Student: The target is a YdhG-like domain-containing protein from Stappiaceae, and the binder is a nanobody.

Target sequence: MDALPPQAAGSLERLRQVILQTVEDDPAISQPIETLKWGEIAFVPTARSGGTTLRIAWKKKKPDFVGLFFHCGTNVSEQIDQFVPKECELDGRRGALFPLAKPLPEAAIKMIAALVLTYRRR

Starting design: DVQLVESGGGLVQPGGSLRLSCAASGRTFSTYAMGWFRQAPGKEREFIGAINGSGSTTYYAVSEKGRFTISRDNSKNTLYLQMNSLRPEDTAVYYCAASRLFYLFRSAEYVDYWGQGTLVTVSS

Predicted structure:
């Protein structure tokens, strides 16, 4: 179990709070189950919401970023460019990365969380 | 089975203010996110802003921040748009919209119901 850098830990907690606010604000999103998958915080949607799992993480291979992660088989990465262009760096088809050196773009993160957590309902 | 009817449009001088209303009928108003779009002549329909079902959270297109305020009164099934410091560029047909999706509302493809629109003309 590796300790997170303090800046990464703070950003992950803020990401978590922004996701929880997204769930509270959007009636299409039933309360997801918050759990750990492979040591990473995961938000597992209910069948009623029809979404896919949203994970948040800091990855050692990209230490200057924190990210939102989702299944690479989804079209979420294409939809990010439509809804929130230029707000993040994509990690292939499976993630949206945010530099630790910059404030988190919380409005964009809420829209990405909504894309993931309502994915199949759309 | 939701019907939306806008009112309050009309002619206003530059610098003036106008309040649009949107009366909703049909099933549970409070379960829908609501919002406003507009369409100027010869232009594409443009998102203005949205408010969630409870009325606790709003968000706006970046270009409209500070001049326009969205509110709702769930006891009257009514959505409002308060427009201040109006400019000739604000001349458009204004549309009320409803969706079960709040944060994706900015894309017109996710709007479930549209009103017929009300014309706002800003001119001397």
């Amino acid at each position: 179990m590796d300790a997170l850098p303090p800046q990464a830990a703070g950003s992950l907690e803020r990401l978590r709070q922004v996701i929880l606010q997204t769930v509270e604000d959007d009636p299409a999103i039933s309360q997801p189950i918050e759990t750990l998958k492979w040591g990473e915080i995961a938000f597992v949607p209910t069948a009623r919401s029809g979404g896919t799992t949203l994970r948040i993480a800091w990855k050692k291979k990209k230490p200057d970023f924190v990210g939102l992660f989702f299944h690479c088989g989804t079209n979420v990465s294409e939809q990010i460019d439509q809804f929130v262009p230029k707000e993040c760096e994509l990690d292939g088809r499976r993630g949206a990365l945010f530099p630790l050196a910059k404030p988190l773009p919380e409005a964009a993160i809420k829209m990405i969380a909504a894309l993931v957590l309502t994915y199949r309902r759309r | 089975d939701v019907q939306l009817v806008e009112s309050g449009g009309g002619l206003v001088q530059p610098g003036g203010s106008l309040r649009l209303s949107c009366a909703a009928s049909g099933r549970t108003f409070s379960t829908y996110a609501m919002g406003w779009f507009r369409q100027a002549p010869g232009k594409e329909r443009e998102f203005i802003g949205a408010i969630n079902g409870s009325g606790s959270t709003t968000y706006y297109a970046v270009s409209e921040k500070g001049r326009f305020t969205i509110s709702r009164d769930n006891s009257k099934n009514t959505l409002y748009l308060q427009m201040n410091s109006l400019r000739p560029e604000d001349t458009a047909v204004y549309y009320c919209a409803a969706s079960r999706l709040f944060y994706l509302f900015r894309s017109a493809e996710y709007v479930d119901y549209w009103g017929q629109g009300t014309l706002v003309t800003v001119s001397s």

How does the nanobody sit?

Tutor: None of these binders has been made or tested, so structures and binding outcomes alike are predictions. Numbering runs sequentially along each chain, without an antibody scheme.

The binder's Asn52 and Thr57 in CDR2, with Phe102 and Tyr103 in CDR3, hydrogen-bond around the target's Asp25 and Asp26. Tyr59 in CDR2 and more of CDR3, which includes positions 100 to 110, cover a largely nonpolar helical surface around the target's Phe83, Met111 and Leu115.

Student: Take S56T, L101I and L104V. The binder's Ser56 grazes the target's Asp25, Leu101 rests on Ala28 and Thr118, and Leu104 on Phe83, Ala114, Leu115 and Arg122. Is affinity likely to rise or fall?

Tutor: It is predicted to fall, and no reliable pose emerges. Isoleucine and valine branch closer to the backbone than leucine and may fit less well.

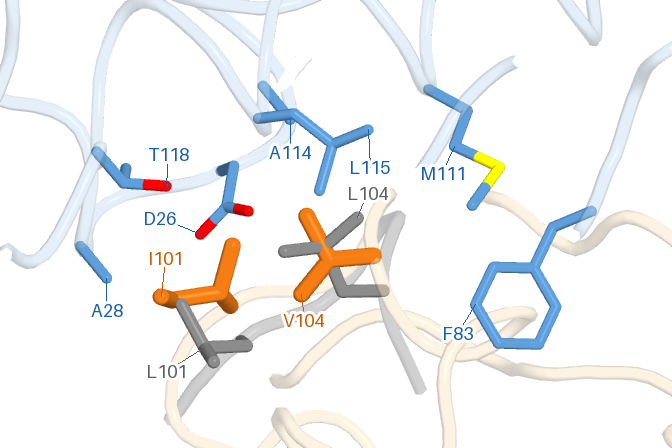
L104V and L101I near the target's Ala28, Phe83 and Leu115, with old side chains gray, new ones orange and target residues blue. Only one of the repeated predictions is pictured each time, with dashes for its possible hydrogen bonds; the text goes by what most predictions agree on, which may be fewer bonds.

Student: What follows from L101Y, Y103R and Y110Q? Leu101 touches the target's Ala28 and Thr118. Tyr103 meets Thr22 and Lys110 and hydrogen-bonds to Asp25, while Tyr110 meets Phe83 and hydrogen-bonds to Arg122.

Tutor: Greatly reduced predicted binding, with no dependable pose. Arginine might seem suited to the target's aspartates, but it may not replace a ring that both packs and donates a hydrogen bond.

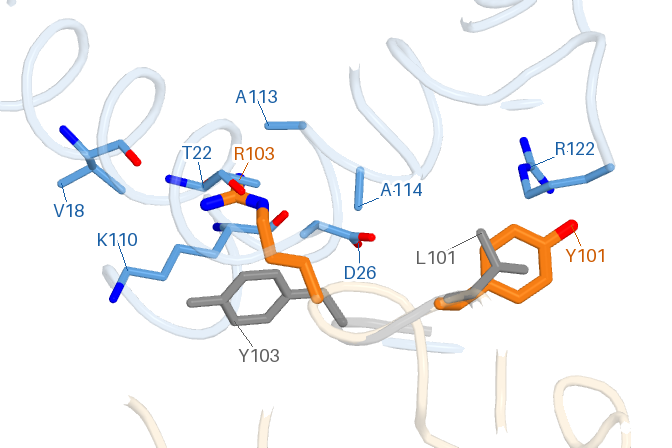
Y103R and L101Y, overlaid on the earlier pose, near the target's Thr22, Asp26 and Lys110.

Student: Would Y59G, R100D and R106G outcompete the start? Tyr59 and Arg106 touch the target's Met111, Arg106 also hydrogen-bonds to Phe83's backbone, and Arg100 skims Asp26 to Ala28 and Arg121.

Tutor: No, this candidate is expected to lose heavily, and its placement is uncertain. The glycines probably remove packing and loosen the loops, while Asp100 may repel the target's Asp26.

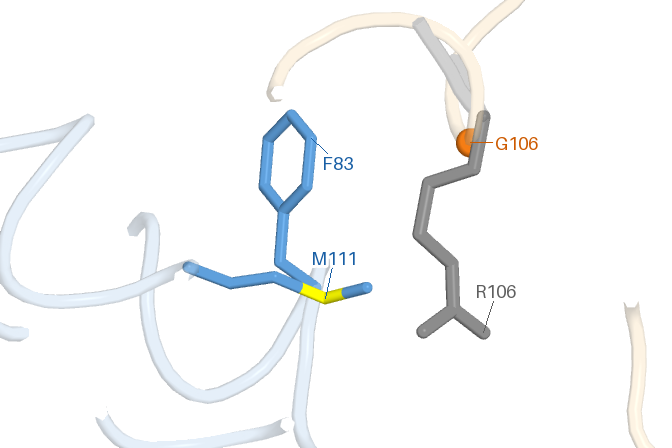
R106G, overlaid on the earlier pose, beside the target's Phe83 and Met111.

Student: Which way would Y59F, Y103G and R106G move binding? Tyr59 and Arg106 share the target's Met111, and Tyr103 bonds to Asp25.

Tutor: Sharply downward in the prediction, with no settled pose. Phenylalanine keeps a ring, so deleting the other two side chains seems the likelier cause.

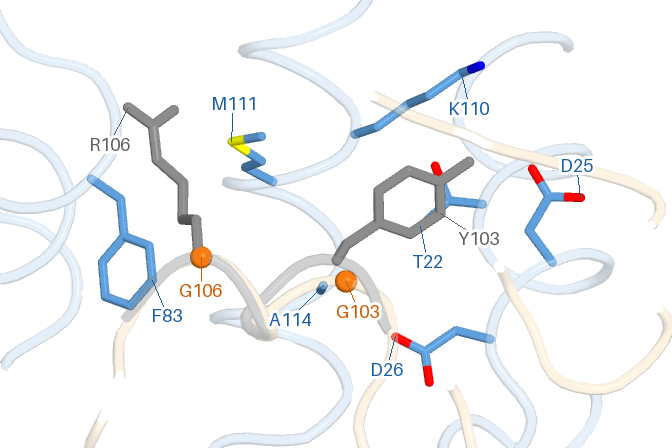
Y103G and R106G, overlaid on the earlier pose, near the target's Asp25, Phe83 and Met111.

Student: Does affinity grow or shrink with T57I, Y103E and S107I? Thr57 and Tyr103 hydrogen-bond to the target's Asp25, and Ser107 touches Phe83.

Tutor: Computed affinity shrinks greatly, and the contacts are unresolved. Two hydroxyl donors disappear and a negative charge arrives, which probably suits the acidic patch poorly.

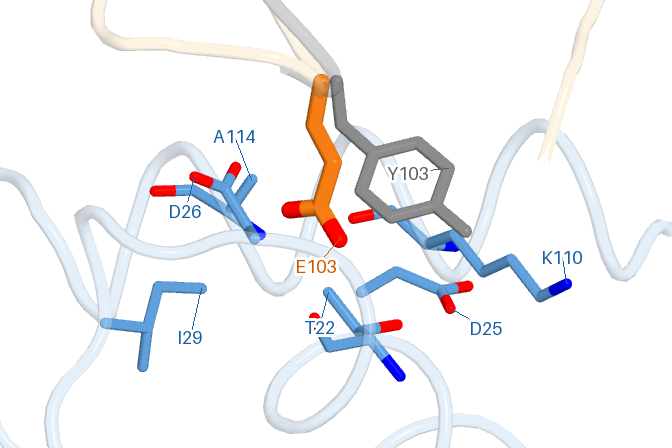
Y103E, overlaid on the earlier pose, near the target's Asp25, Asp26 and Lys110.

Student: How would you categorise F102H, Y103N and L104I? Phe102 lies against the target's Asp25 and Asp26, Tyr103 against Thr22, Asp25 and Lys110, and Leu104 against the nonpolar surface.

Tutor: As strongly affinity-reducing in the model, with no trustworthy pose. Smaller polar residues may not reproduce the packing of the two large rings.

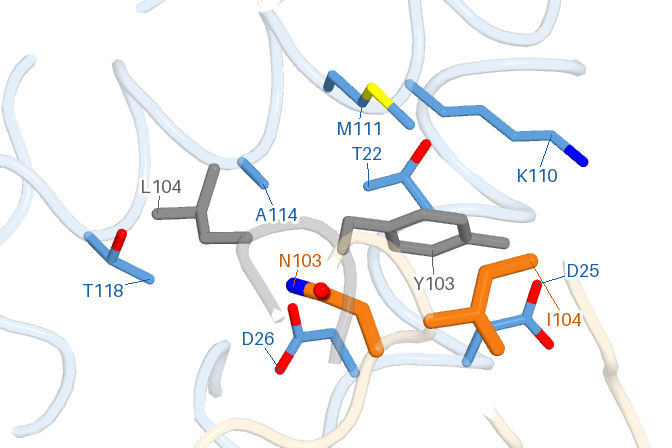
Y103N and L104I, overlaid on the earlier pose, near the target's Thr22, Asp25 and Ala114.

Student: Is a gain or loss likely from S56H, L101S and F102R? Ser56 brushes the target's Asp25, Leu101 meets Ala28 and Thr118, and Phe102 covers both aspartates.

Tutor: A large predicted loss, without a clear pose. Serine offers little nonpolar surface, and arginine's charge apparently cannot make up for the combined changes.

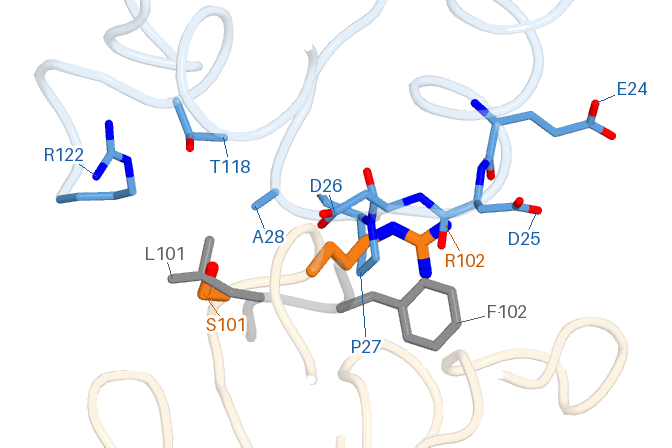
F102R and L101S, overlaid on the earlier pose, near the target's Asp25, Asp26 and Thr118.

Student: What is the consequence of R100Y, L101W and Y110N? Arg100 skims the target's Asp26 loop, Leu101 meets Ala28 and Thr118, and Tyr110 meets Phe83 and Arg122.

Tutor: Much weaker modelled binding, with no firm placement. Tryptophan may crowd leucine's site, and asparagine probably covers the target's Phe83 poorly.

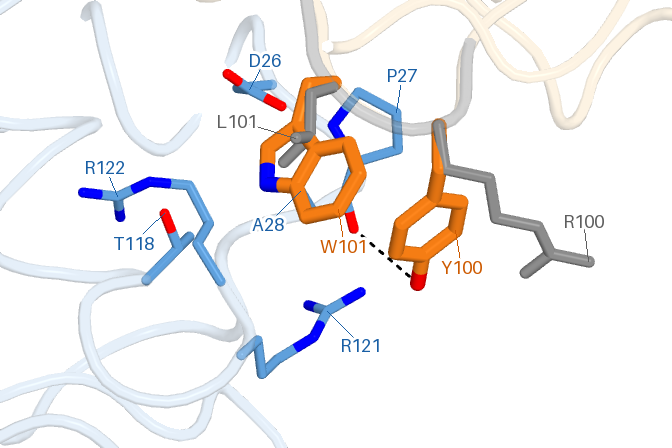
L101W and R100Y near the target's Asp26, Ala28 and Thr118.

Student: Would T57N, L101I and Y110D beat the start? Thr57 bonds to the target's Asp25, Leu101 touches Ala28 and Thr118, and Tyr110 touches Phe83 and Arg122.

Tutor: No, it is predicted to trail far behind, with its pose undetermined. Aspartate could in principle pair with the target's Arg122, but losing the ring against Phe83 may matter more.

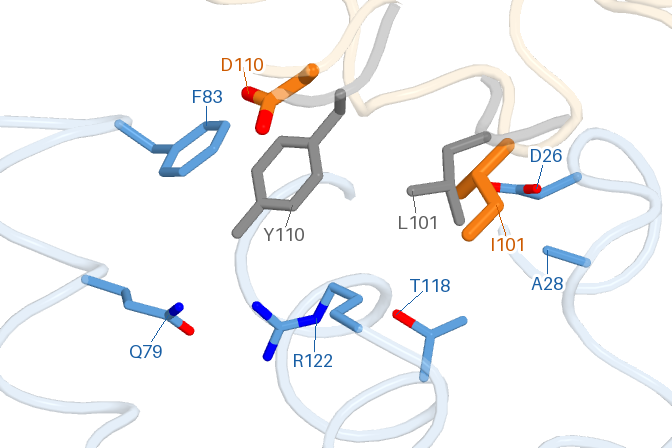
L101I and Y110D, overlaid on the earlier pose, near the target's Phe83, Thr118 and Arg122.

Student: Where would N52Y, Y59F and F102H take binding? Asn52 hydrogen-bonds to the backbone of the target's Asp25, Tyr59 touches Met111, and Phe102 covers the aspartates.

Tutor: Steeply downward, as computed, with no reliable pose. Tyrosine may be too long to make asparagine's backbone bond, though the three effects cannot be separated.

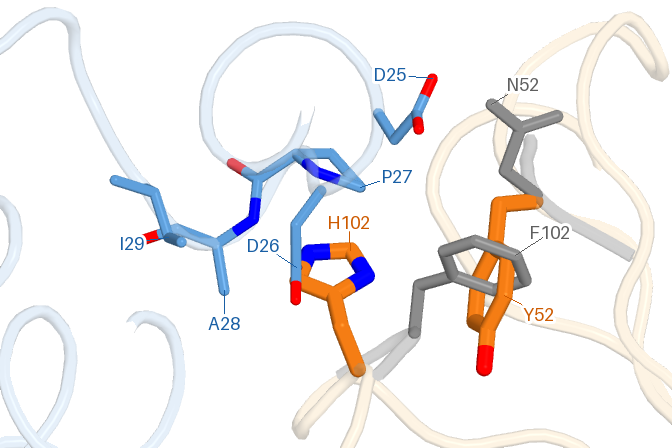
F102H and N52Y, overlaid on the earlier pose, near the target's Asp25, Asp26 and Pro27.

Student: Does a candidate with G53S, T57S and Y110F gain or lose affinity? Gly53 has no steady contact, Thr57 bonds to the target's Asp25, and Tyr110 meets Phe83 and bonds to Arg122.

Tutor: Neither; predicted affinity is about conserved, so the start remains the best design so far. Ser53 reaches the target's Pro27, Ser57 only grazes Asp25, and Phe110 still lies against Phe83 and Arg122. The binder's Tyr103 also picks up the target's Met111. The two lost hydrogen bonds seem dispensable, unless the new packing offsets them.

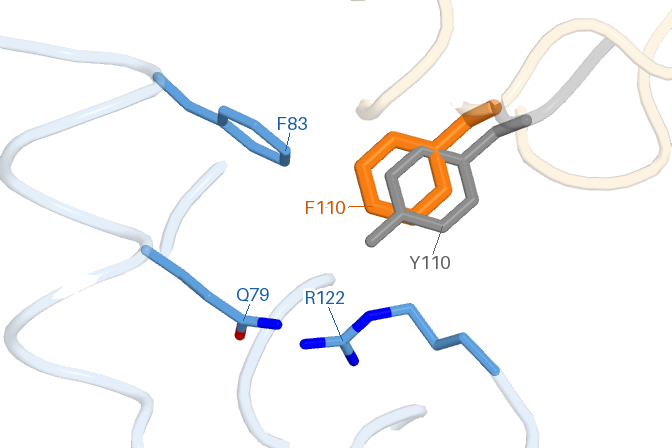
Y110F beside the target's Gln79, Phe83 and Arg122.

Student: How do you class L101R, S107L and Y110F? Leu101 rests on the target's Ala28 and Thr118, Ser107 on Phe83, and Tyr110 on Phe83 and Arg122.

Tutor: As affinity-enhancing in the prediction, and all three mutations carry forward. Arg101 hydrogen-bonds to the target's Thr118, Leu107 spans Phe83 and Met111, and Phe110 keeps Phe83 but leaves Arg122. Leucine plausibly covers that greasy surface better than a small polar serine, though no candidate isolates its contribution.

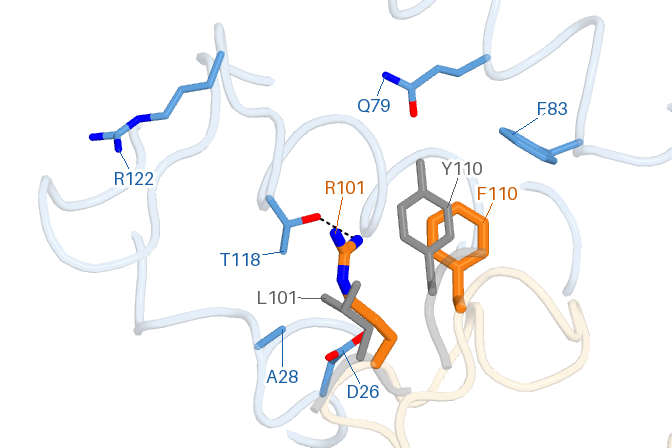
L101R and Y110F near the target's Phe83, Thr118 and Arg122.

Student: From that design, are R101I, L104V and R106W likely to add or cost affinity? Arg101 bonds to the target's Thr118, Leu104 now sits on Met111, Ala114 and Leu115, and Arg106 on Met111.

Tutor: They are expected to cost a great deal, and no clear pose forms. Valine may fall short of the helix, and tryptophan may be too bulky to replace a flexible arginine.

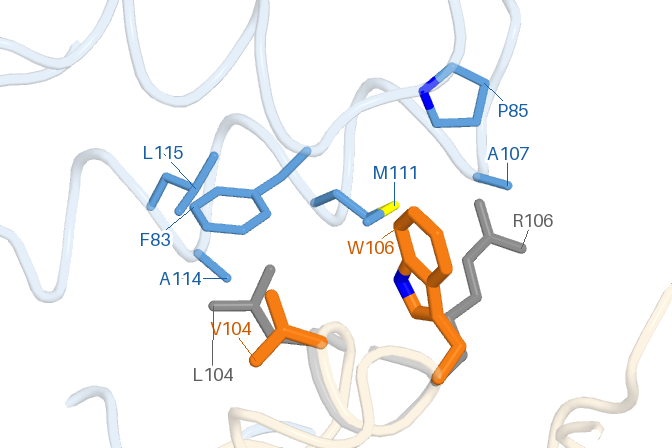
R106W and L104V, overlaid on the earlier pose, near the target's Phe83, Met111 and Leu115.

Student: How would you sum up T57S, R101L and F105V? Thr57 hydrogen-bonds to the target's Asp25 and Arg101 to Thr118, while Phe105 has no lasting contact.

Tutor: Greatly enhanced predicted binding, making this the best design so far. Ser57 just brushes the target's Asp25, the restored Leu101 rests on Thr118, and Val105 has no steady partner. Elsewhere, the binder's Asn52 regains its bond to the backbone of the target's Asp25, and Phe110 reaches Leu115.

These contacts do not fully explain so large a gain. Valine might let CDR3 settle differently, but its effect is not isolated.

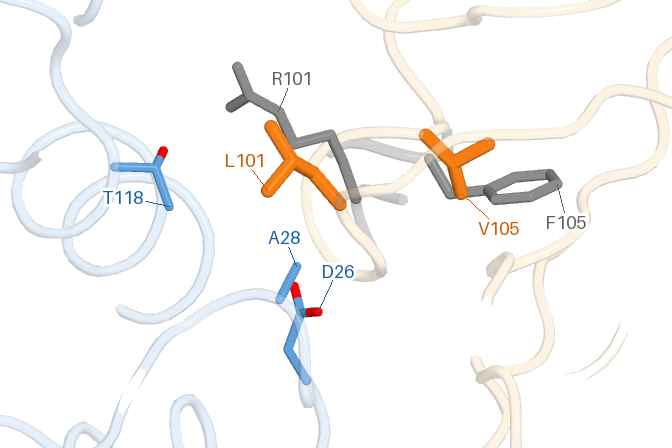
R101L and F105V with the target's Asp26, Ala28 and Thr118.

Student: Would S57K, R100N and F102R outcompete that design? Ser57 grazes the target's Asp25, Arg100 skims Asp26 and Ala28, and Phe102 covers both aspartates.

Tutor: No, it is predicted to lose by a wide margin, with no dependable pose. Again, positive charge near the aspartates seems a poor substitute for a ring that fits.

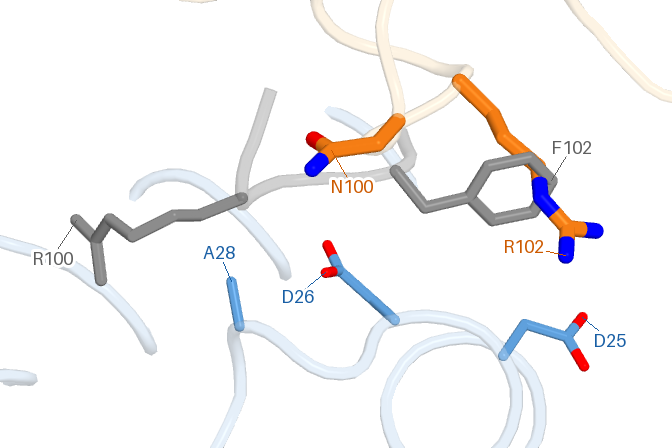
F102R and R100N near the target's Asp25, Asp26 and Ala28.

Student: In what direction would L107V, E109Y and F110I move binding? All three existing residues touch the target's Phe83, with Leu107 also on Met111 and Phe110 on Leu115.

Tutor: Far downward in the model, and the placement is unclear. Smaller branched side chains may uncover the target's Phe83, and the added tyrosine apparently does not compensate.

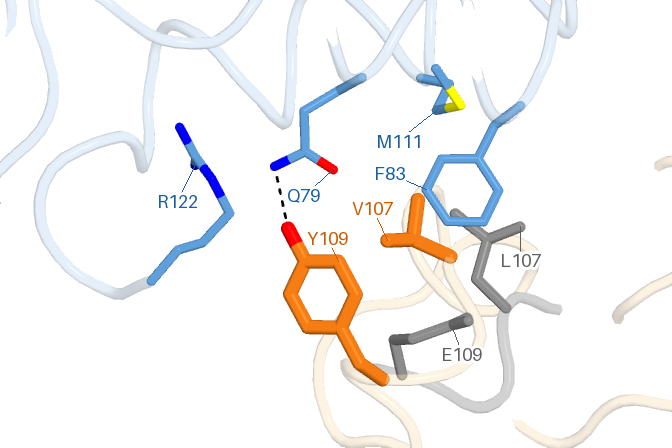
L107V and E109Y near the target's Phe83 and Met111.

Student: Is affinity gained or lost with R100A, L101T and R106K? Arg100 skims the target's Asp26 and Ala28, Leu101 meets Thr118, and Arg106 meets Met111.

Tutor: Much of the predicted affinity is lost, and the binder shifts. Ala100 has no steady contact, Thr101 grazes the target's Gln79 and Arg120, and Lys106 hydrogen-bonds through its backbone to Gln82. Packing at positions 101 and 106 may help hold the earlier orientation.

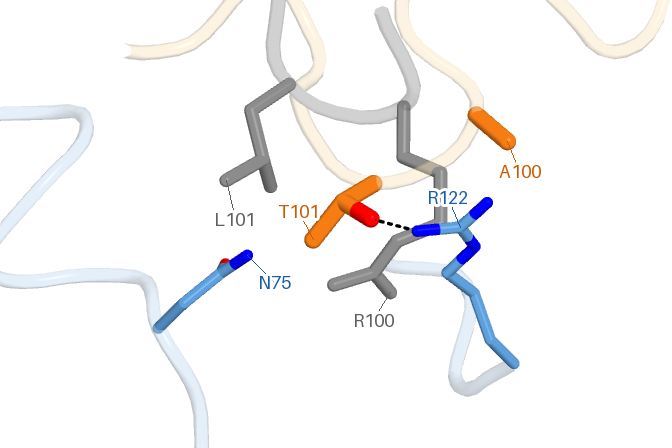
L101T and R100A near the target's Asn75 and Arg122, with the old binder overlaid on the new pose.

Student: Which design comes out best overall?

Tutor: The one carrying T57S, F105V, S107L and Y110F, with position 101 back at leucine. Its predicted binding is far better than the start's, although confidence in the interface is only moderate.

Final design: DVQLVESGGGLVQPGGSLRLSCAASGRTFSTYAMGWFRQAPGKEREFIGAINGSGSSTYYAVSEKGRFTISRDNSKNTLYLQMNSLRPEDTAVYYCAASRLFYLVRLAEFVDYWGQGTLVTVSS

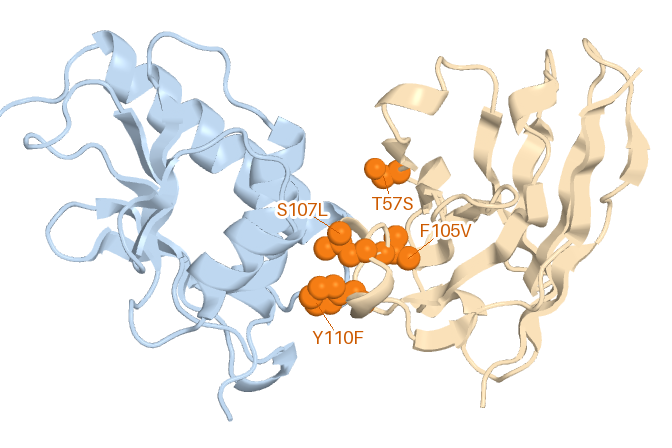
The final complex, with the target pale blue, the binder pale orange and side chains that differ from the start as orange spheres.

Student: What does this target want from a binder?

Tutor: The predictions favor a close fit at two patches. At the target's Asp25 and Asp26, they favor the binder's Asn52 as a hydrogen-bond partner and the rings of Phe102 and Tyr103, with Phe102 bonding through its backbone and Tyr103 through its hydroxyl. Serine suffices at position 57.

Across the target's Phe83, Met111, Ala114, Leu115 and Thr118, they favor nonpolar cover from leucines at binder positions 101, 104 and 107 and a ring at 110, flanked by Arg106 and Glu109. Position 101 also tolerates arginine.

Because the mutations come in groups, single-position lessons remain inferences. Still, the predictions disfavor trading the rings at 102, 103 or 110 for charged or smaller residues, putting valine or isoleucine at 104, and replacing Arg106.